The target, acyl carrier protein from Diaphorina citri: ADEAPPGKPTFNEVTQRVLKVVKAYDKVTADKLTTESHFINDLGLDSLDHVEVIMAMEDEFGFEIPDRDAEKLLHVKDVIRYIADREDVYE

The starting binder, a nanobody (VHH): QVQLVESGGGLVQAGGSLRLSCAASGRTSGIYAVGWFRQAPGKERDIVAAIFIKTGRTYYADSVKGRFTISRDNAKNTVYLQMNSLKPEDTAVYYCNAKSRDAGTDIRETSWGQGTQVTVSS

Predicted structure:
Amino acid sequence: ADEAPPGKPTFNEVTQRVLKVVKAYDKVTADKLTTESHFINDLGLDSLDHVEVIMAMEDEFGFEIPDRDAEKLLHVKDVIRYIADREDVYE
Amino acid sequence: QVQLVESGGGLVQAGGSLRLSCAASGRTSGIYAVGWFRQAPGKERDIVAAIFIKTGRTYYADSVKGRFTISRDNAKNTVYLQMNSLKPEDTAVYYCNAKSRDAGTDIRETSWGQGTQVTVSS
Repeated sequence: ADEAPPGKPTFNEVTQRVLKVVKAYDKVTADKLTTESHFINDLGLDSLDHVEVIMAMEDEFGFEIPDRDAEKLLHVKDVIRYIADREDVYE
Repeated sequence: QVQLVESGGGLVQAGGSLRLSCAASGRTSGIYAVGWFRQAPGKERDIVAAIFIKTGRTYYADSVKGRFTISRDNAKNTVYLQMNSLKPEDTAVYYCNAKSRDAGTDIRETSWGQGTQVTVSS
């Protein structure tokens, strides 16, 4: 069985998993990537790419991100914070 | 290396329906997502709907949810956008967009069609 609190990710684990998902896009994206990166302005993703990234986050973390929330998640750190808040991460 | 051709646009009265088609040709085996975008005069090109090929998951902009449906013909490399309950604000040039990945380089590529005009009159 999964041990508590290991059933909840730490902030660092959320960060690393978010970065892993974004790095999987392509080598160019991975080479530019920081937690401060803007998906569109810094990483060169278009709106369809952004939708795909958000869907990949949903798959990685196992919960749905409503479109109205997703529209606001424009930097990598925004995604990290959103997920951390949703997962009740207190670190 | 992927060519996209849109069809099905036209003039329709408000409340009407149209079905857009996006036919893909060329090196289509690497396509993993197809989207519909639209651009009204003086506006940026905005995403309308998308379908992800492997999973079949779909996305819709809030402005079209419940009215538009994206689908794919498994036997053909064709993606459709069924547009129902059309409104004048849906007037735009509609573009098909495909995302593909080159197996040899792992580089992501974007392909666009030339667009099809949809005009919704009141």

The site is largely helical and acidic. The target's hydrophobic Leu48, Val51 and Met55 lie among its Asp46, Asp49, Glu52, Glu58, Asp67 and Glu71, and a loop adds Tyr25 and Asp26. Numbering runs sequentially along each chain, without an antibody scheme, and substituted residues always belong to the binder. All structures and binding effects here are computed, and none is measured.

Each design is compared with the parent sequence, the best so far.

## Design 1

Tyr32 to His changes a CDR1 residue resting against target Glu52. It comes with Lys54 to Glu in CDR2, where there is no steady contact, and Asn97 to Asp in CDR3, where Asn grazes target Asp46 and Leu48. Can these substitutions be regarded as beneficial for engaging the target?

Yes, they are predicted to be beneficial, and this becomes the parent sequence. His32 hydrogen-bonds to target Glu52, which may outweigh placing Asp97 near the like charge of target Asp46, though no substitution is tested alone.

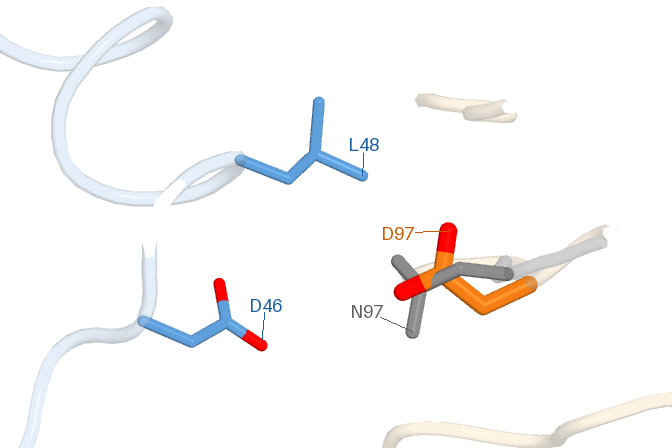
Asn97 to Asp beside target Asp46 and Leu48, with the old side chain gray, the new one orange and target residues blue. In every panel, a dashed line is a polar contact in that particular model; the text goes by what most predictions agree on, which may be fewer bonds.

## Design 2

In CDR3, Asp97 to Asn removes the charge near target Asp46, and Arg101 to Tyr changes a residue with no steady partner. Lys99 to Arg replaces a side chain that forms salt bridges with target Asp46 and Asp49 and lies against Leu48. If the budget covers only improved binders, does this design qualify?

It doesn't; predicted binding goes down. Arg99 keeps the lysine's partners, while Asn97 brushes target Leu48 and Tyr101 brushes target Asp26. These contacts do not explain the decline.

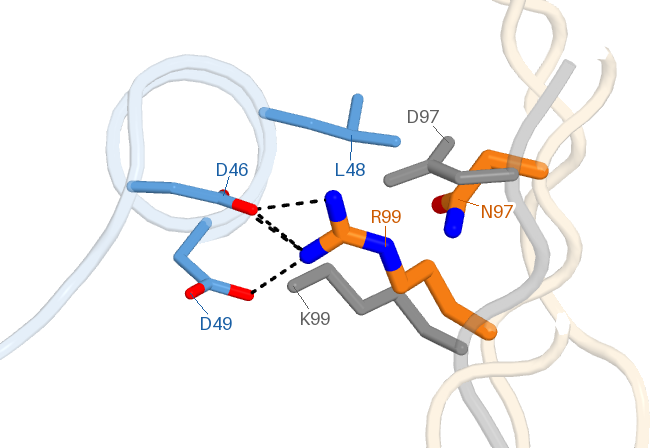
Lys99 to Arg and Asp97 to Asn, with target Asp46, Leu48 and Asp49.

## Design 3

This design combines His32 to Arg, Arg57 to Trp, Tyr59 to Asn and Arg101 to Met. In CDR2, Arg57 lies against target Met55, hydrogen-bonds to its backbone and pairs with target Glu58 and Asp59, while Tyr59 covers target Val51 and Asp67. Hypothetically, would the binder become worse or better?

Far worse, by prediction, with no reliable placement on the target. Losing the CDR2 contacts is a plausible cause.

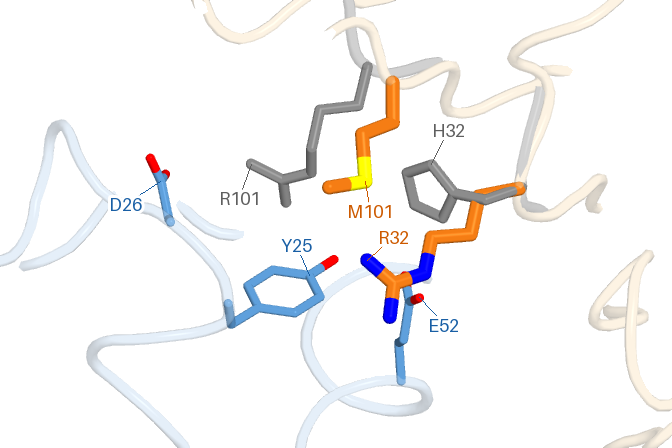
His32 to Arg and Arg101 to Met, overlaid on the parent's pose, with target Tyr25, Asp26 and Glu52.

## Design 4

Ala50 to Gly trims a CDR2 residue grazing target Leu48, and Tyr59 to Phe removes a hydroxyl. Arg108 to Gln replaces a CDR3 residue salt-bridged to target Asp26. Will the target be bound less tightly?

Yes, less tightly in the model. Gly50 and Phe59 keep the old contacts, but Gln108 instead meets target Lys27 and hydrogen-bonds to target Asp49. Although binder Arg101 takes over the salt bridge, framework Phe37 loses its contact with target Leu48. That loss and the reduced positive charge may both contribute.

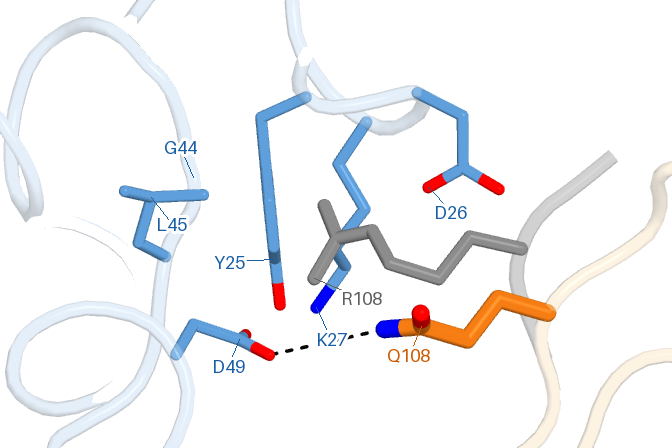
Arg108 to Gln, with target Tyr25, Asp26, Lys27 and Asp49 among the residues drawn.

## Design 5

Ala33 to Val enlarges a CDR1 residue that just reaches target Leu48 and Glu52. Lys99 to Arg returns opposite target Asp46 and Asp49, alongside Arg101 to Tyr and Asp106 to Ser at CDR3 positions without steady contacts. Would the binder bind better or worse?

Better, the prediction says, and all four substitutions are carried forward. Val33 settles against target Leu48, Arg99 keeps the salt bridges despite nearby target Lys27, and Ser106 skims target Asp26. Framework Ile47 gains a backbone hydrogen bond to target Ser47, and binder Tyr59 and Asp62 gain hydrogen bonds to target Glu71.

Arg99 and Tyr101 also appear in design 2, so the difference may lie in valine's larger nonpolar surface or in removing Asp106's negative charge.

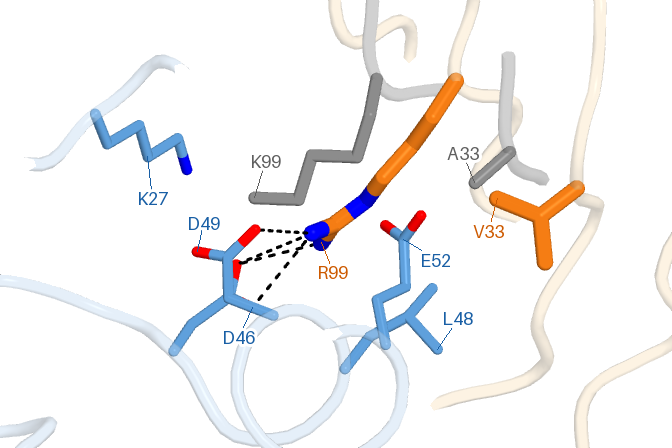
Lys99 to Arg and Ala33 to Val, with target Lys27, Asp46, Leu48, Asp49 and Glu52.

## Design 6

Val33 to Ala and Arg99 to Thr shorten two side chains touching target Leu48, and Thr58 to Arg changes a CDR2 residue with no steady partner. Can this be regarded as beneficial?

No, it is predicted to be detrimental. Ala33 still meets target Leu48 and Arg58 grazes target Met55, but binder Ile47 loses its contacts. Thr99 offers only a hydrogen bond to target Asp46, probably a poor exchange for arginine's salt bridges.

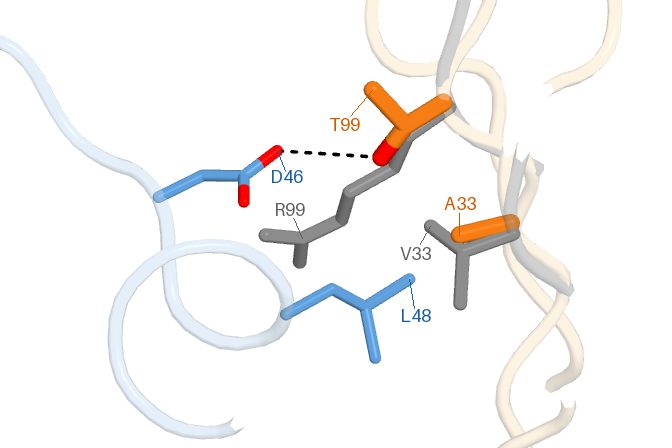
Arg99 to Thr and Val33 to Ala, with the parent overlaid on the new pose, beside target Asp46 and Leu48.

## Design 7

Phe52 to Pro replaces a CDR2 ring lying across target Val51, Glu52 and Met55. Arg57 to Ser, Tyr59 to Asn and Arg99 to His alter partners of target Glu58, Asp67 and Asp46, respectively. Does this design qualify for a budget reserved for improvements?

It doesn't; computed binding falls steeply, and no dependable complex emerges. The binder probably loses both hydrophobic cover and charge pairing.

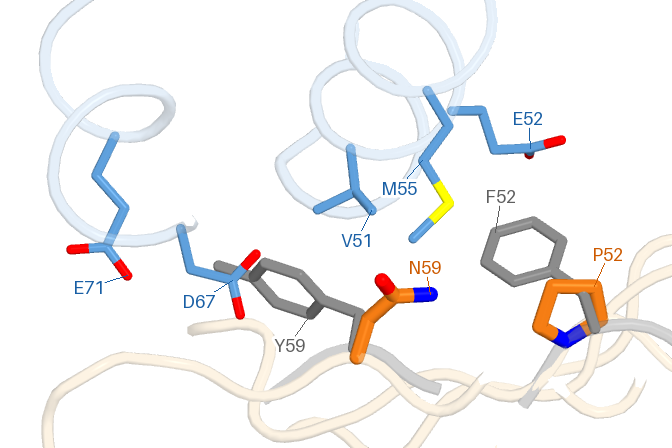
Tyr59 to Asn and Phe52 to Pro, overlaid on the parent's pose, with target Val51, Glu52, Met55, Asp67 and Glu71.

## Design 8

Arg57 to Glu reverses the charge facing target Glu58, Tyr59 to Arg replaces the ring on target Val51, and Arg99 to Gly removes the side chain pairing with target Asp46 and Asp49. Hypothetically, would binding be worse or better?

Much worse in the prediction, which leaves the binder's position uncertain. Glu57 would likely repel target Glu58, and glycine cannot replace the salt bridges.

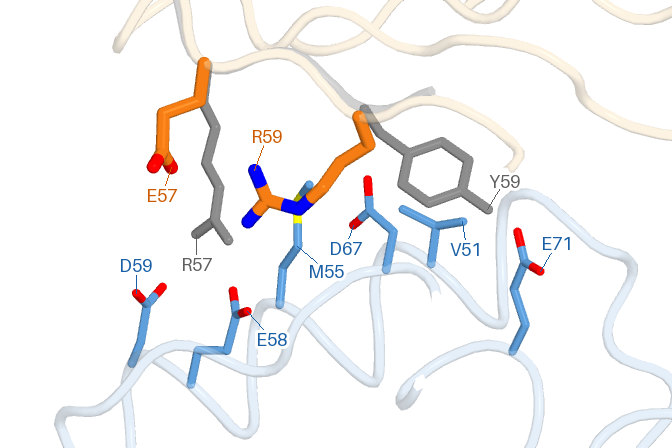
Tyr59 to Arg and Arg57 to Glu, overlaid on the parent's pose, with target Val51, Met55, Glu58, Asp59, Asp67 and Glu71.

## Design 9

His32 to Tyr changes a hydrogen-bond partner of target Glu52, and Ile107 to Lys changes a CDR3 residue brushing target Asp26. Ile31 to Leu in CDR1 and Ile53 to Leu in CDR2 involve no steady contacts. Will the target be bound less tightly?

No, more tightly by prediction, and this becomes the parent sequence. Tyr32 both rests against target Glu52 and hydrogen-bonds to it, while Lys107 stays peripheral and the leucines make no steady contact. Binder Arg99 gains a salt bridge to target Glu52, and binder Arg108 a backbone hydrogen bond to target Asp26.

These bonds and the added positive charge may explain the gain. Design 1 improves with the opposite swap at position 32, so neither ring is clearly superior.

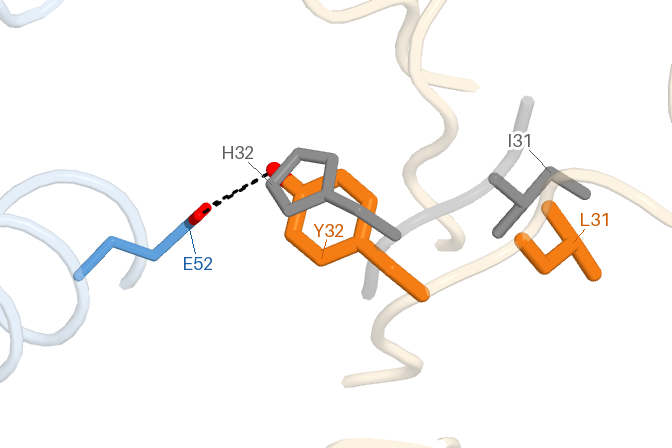
His32 to Tyr and Ile31 to Leu, with target Glu52.

## Design 10

Tyr32 to Arg and Arg99 to Glu change two partners of target Glu52, while Ser106 to Ile and Lys107 to Gln change residues skimming target Asp26. Would the binder bind better or worse?

Far worse, apparently, and the model finds no convincing arrangement. Glu99 would face target Asp46, Asp49 and Glu52, making repulsion a likely contributor.

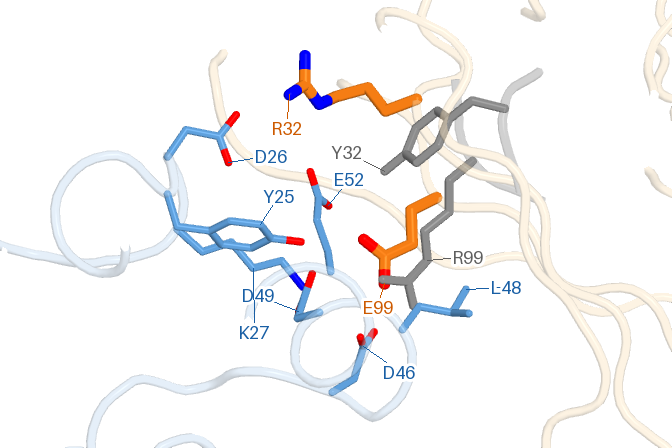
Arg99 to Glu and Tyr32 to Arg, with target residues including Asp46, Leu48, Asp49 and Glu52.

## Design 11

Thr58 to Tyr and Tyr59 to Lys, both beside target Asp67, join Arg99 to Tyr and Arg108 to Lys. In the parent sequence, Arg108 hydrogen-bonds to target Tyr25 and forms salt bridges with target Asp26 and Glu52. Can this set be regarded as beneficial?

No, it is predicted to be highly detrimental, with no trustworthy pose. Lys108 keeps the charge but lacks arginine's flat, multiply bonding tip, which may compound the loss of the Tyr59 ring and the Arg99 charge.

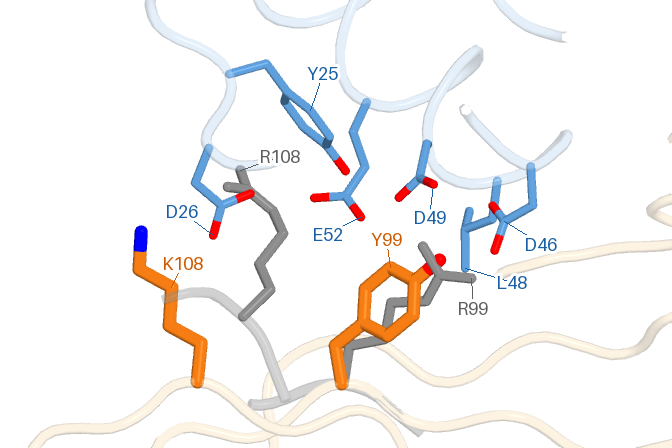
Arg99 to Tyr and Arg108 to Lys, overlaid on the parent's pose, with target Tyr25, Asp26, Asp46, Leu48, Asp49 and Glu52.

## Design 12

Tyr32 to Lys, Arg99 to Ser and Arg108 to Val replace residues converging on target Glu52, and Tyr59 to Arg replaces one on target Val51 and Asp67. With funds only for better binders, does this qualify?

It doesn't; expected binding drops sharply, and the contacts cannot be assigned. New positive charges seem unable to stand in for well-placed arginines and rings.

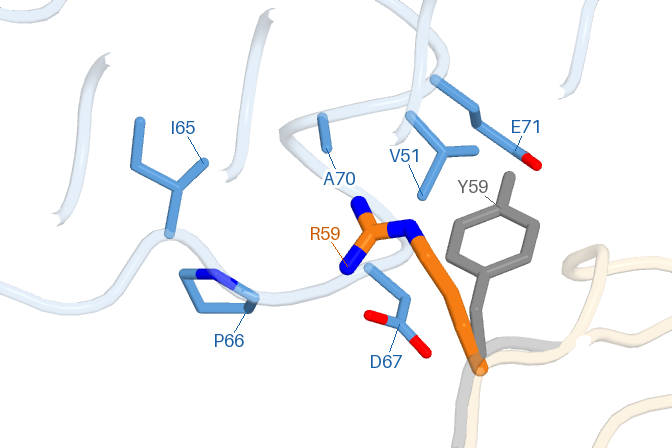
Tyr59 to Arg, overlaid on the parent's pose, with target residues including Val51, Asp67 and Glu71.

## Design 13

Asp102 to Ile, Ala103 to Pro and Thr110 to Ala all affect CDR3 residues without lasting target contacts. Hypothetically, would they make the binder worse or better?

Neither, as modelled binding is about the same, and the parent sequence stays. The new residues do not engage the target either, which probably explains the tolerance.

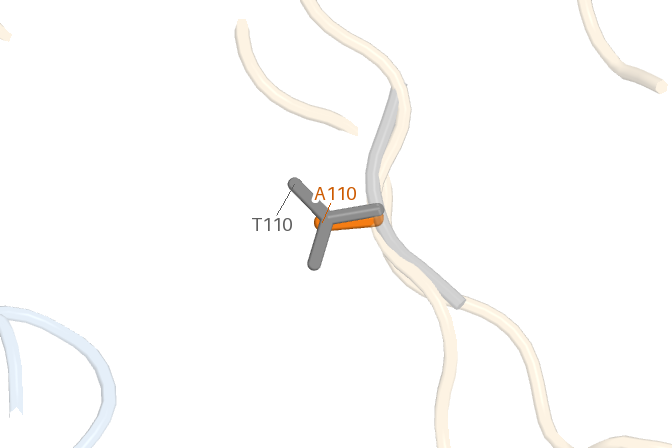
Thr110 to Ala, with no target residue close enough to draw.

## Design 14

Tyr32 to Asn replaces the ring on target Glu52, Arg57 to Lys the partner of target Met55 and Glu58, and Tyr59 to Asn the ring on target Val51 and Asp67. Will the target be bound less tightly?

Yes, far less tightly by prediction, with no settled pose. Net charge is unchanged, which suggests that side-chain shape and packing matter too.

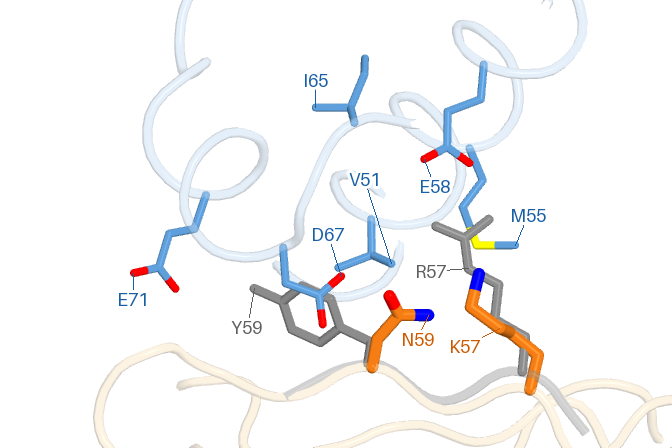
Arg57 to Lys and Tyr59 to Asn, overlaid on the parent's pose, with target residues including Val51, Met55, Glu58 and Asp67.

## Design 15

Tyr59 to Glu and Arg99 to Tyr change partners of target Asp67 and Asp46, respectively. Asp97 to Glu changes a residue grazing target Leu48, and Lys107 to Arg one grazing target Asp26. Would the binder bind better or worse?

Much worse, according to the model, which cannot place it reliably. Adding an acid near target Asp67 while removing Arg99 probably spoils the charge match.

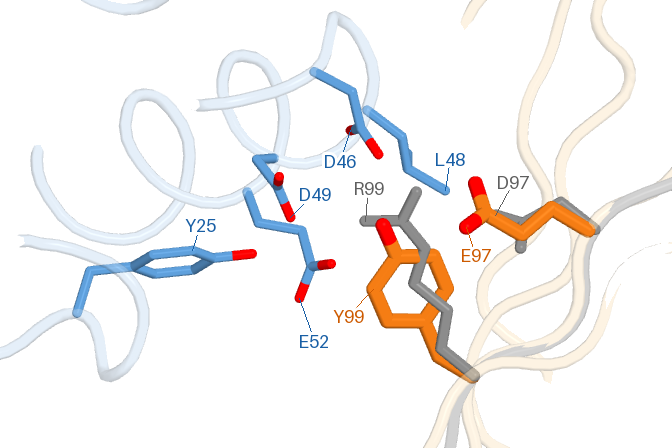
Arg99 to Tyr and Asp97 to Glu, overlaid on the parent's pose, with target Tyr25, Asp46, Leu48, Asp49 and Glu52.

## Design 16

Gly30 to Asn in CDR1 and Asp102 to Ile involve no steady contacts, while Asp97 to Asn alters a residue lightly touching target Leu48. Can this be regarded as beneficial?

No, it is predicted to be inconsequential, and the parent sequence stays. Contacts at these positions are unchanged, though binder Arg108 loses its hydrogen bond to target Tyr25. The charge at position 97 appears dispensable here.

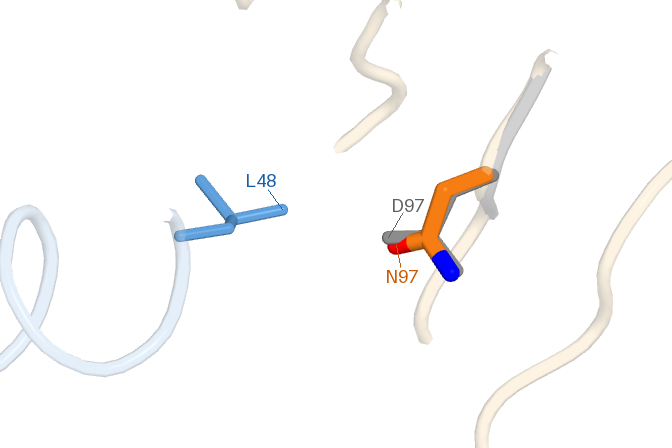
Asp97 to Asn beside target Leu48.

## Design 17

Tyr32 to His and Arg108 to Tyr change partners of target Glu52. They come with Tyr59 to Gln, over target Val51, and Asp97 to Glu, near target Leu48. Does this design earn a place in a budget limited to improvements?

It doesn't; predicted binding goes far down, without a credible pose. His32 is tolerated in earlier designs, so the losses of Tyr59 and Arg108 are likelier causes, although Glu97 cannot be excluded.

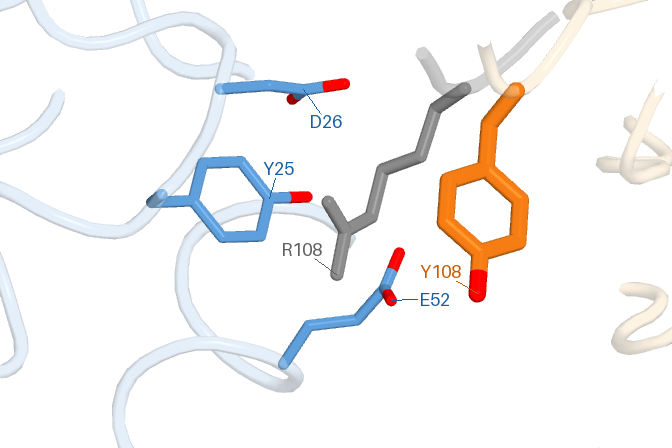
Arg108 to Tyr, overlaid on the parent's pose, with target Tyr25, Asp26 and Glu52.

## What the predictions favor

The best overall is design 9, which builds on designs 1 and 5: QVQLVESGGGLVQAGGSLRLSCAASGRTSGLYVVGWFRQAPGKERDIVAAIFLETGRTYYADSVKGRFTISRDNAKNTVYLQMNSLKPEDTAVYYCDARSYDAGTSKRETSWGQGTQVTVSS

It differs from the start by Ile31 to Leu, Ala33 to Val, Ile53 to Leu, Lys54 to Glu, Asn97 to Asp, Lys99 to Arg, Arg101 to Tyr, Asp106 to Ser and Ile107 to Lys. Its predicted binding is far better than the starting binder's, with moderate confidence in the modelled interface.

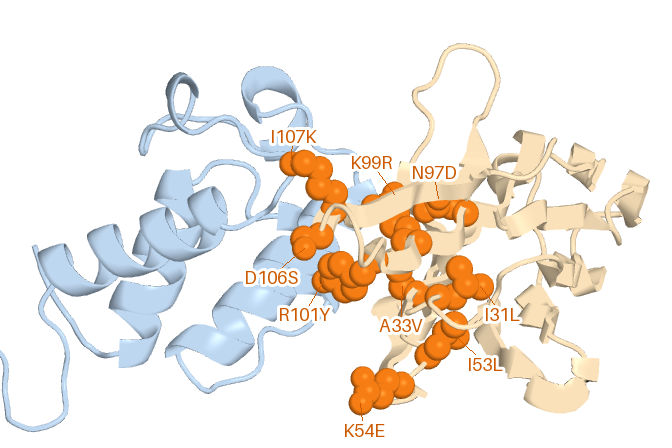
The whole final complex, with the target pale blue, the binder pale orange and side chains that differ from the start as orange spheres.

The predictions favor nonpolar cover for the target's hydrophobic patch. Binder Val33, Phe37 and Ile47 gather around target Leu48, binder Phe52 covers target Val51 and Met55, and binder Tyr59 spans target Val51 and Asp67. At binder position 32, they favor a hydrogen-bonding ring, Tyr or His, against target Glu52.

They also favor long, positive side chains that reach particular acids: Arg99 for target Asp46, Asp49 and Glu52, Arg108 for target Asp26 and Glu52, and Arg57 for target Glu58. Binder positions 30, 102, 103 and 110 tolerate the substitutions tried, without predicted gain.

Because substitutions come in groups, each position's role is an inference. Still, every design that replaces Arg57, Tyr59, Arg99 or Arg108 is predicted to bind worse, and far worse whenever position 59 loses its aromatic ring. The predictions favor keeping these residues, and avoiding acidic or short side chains in their places.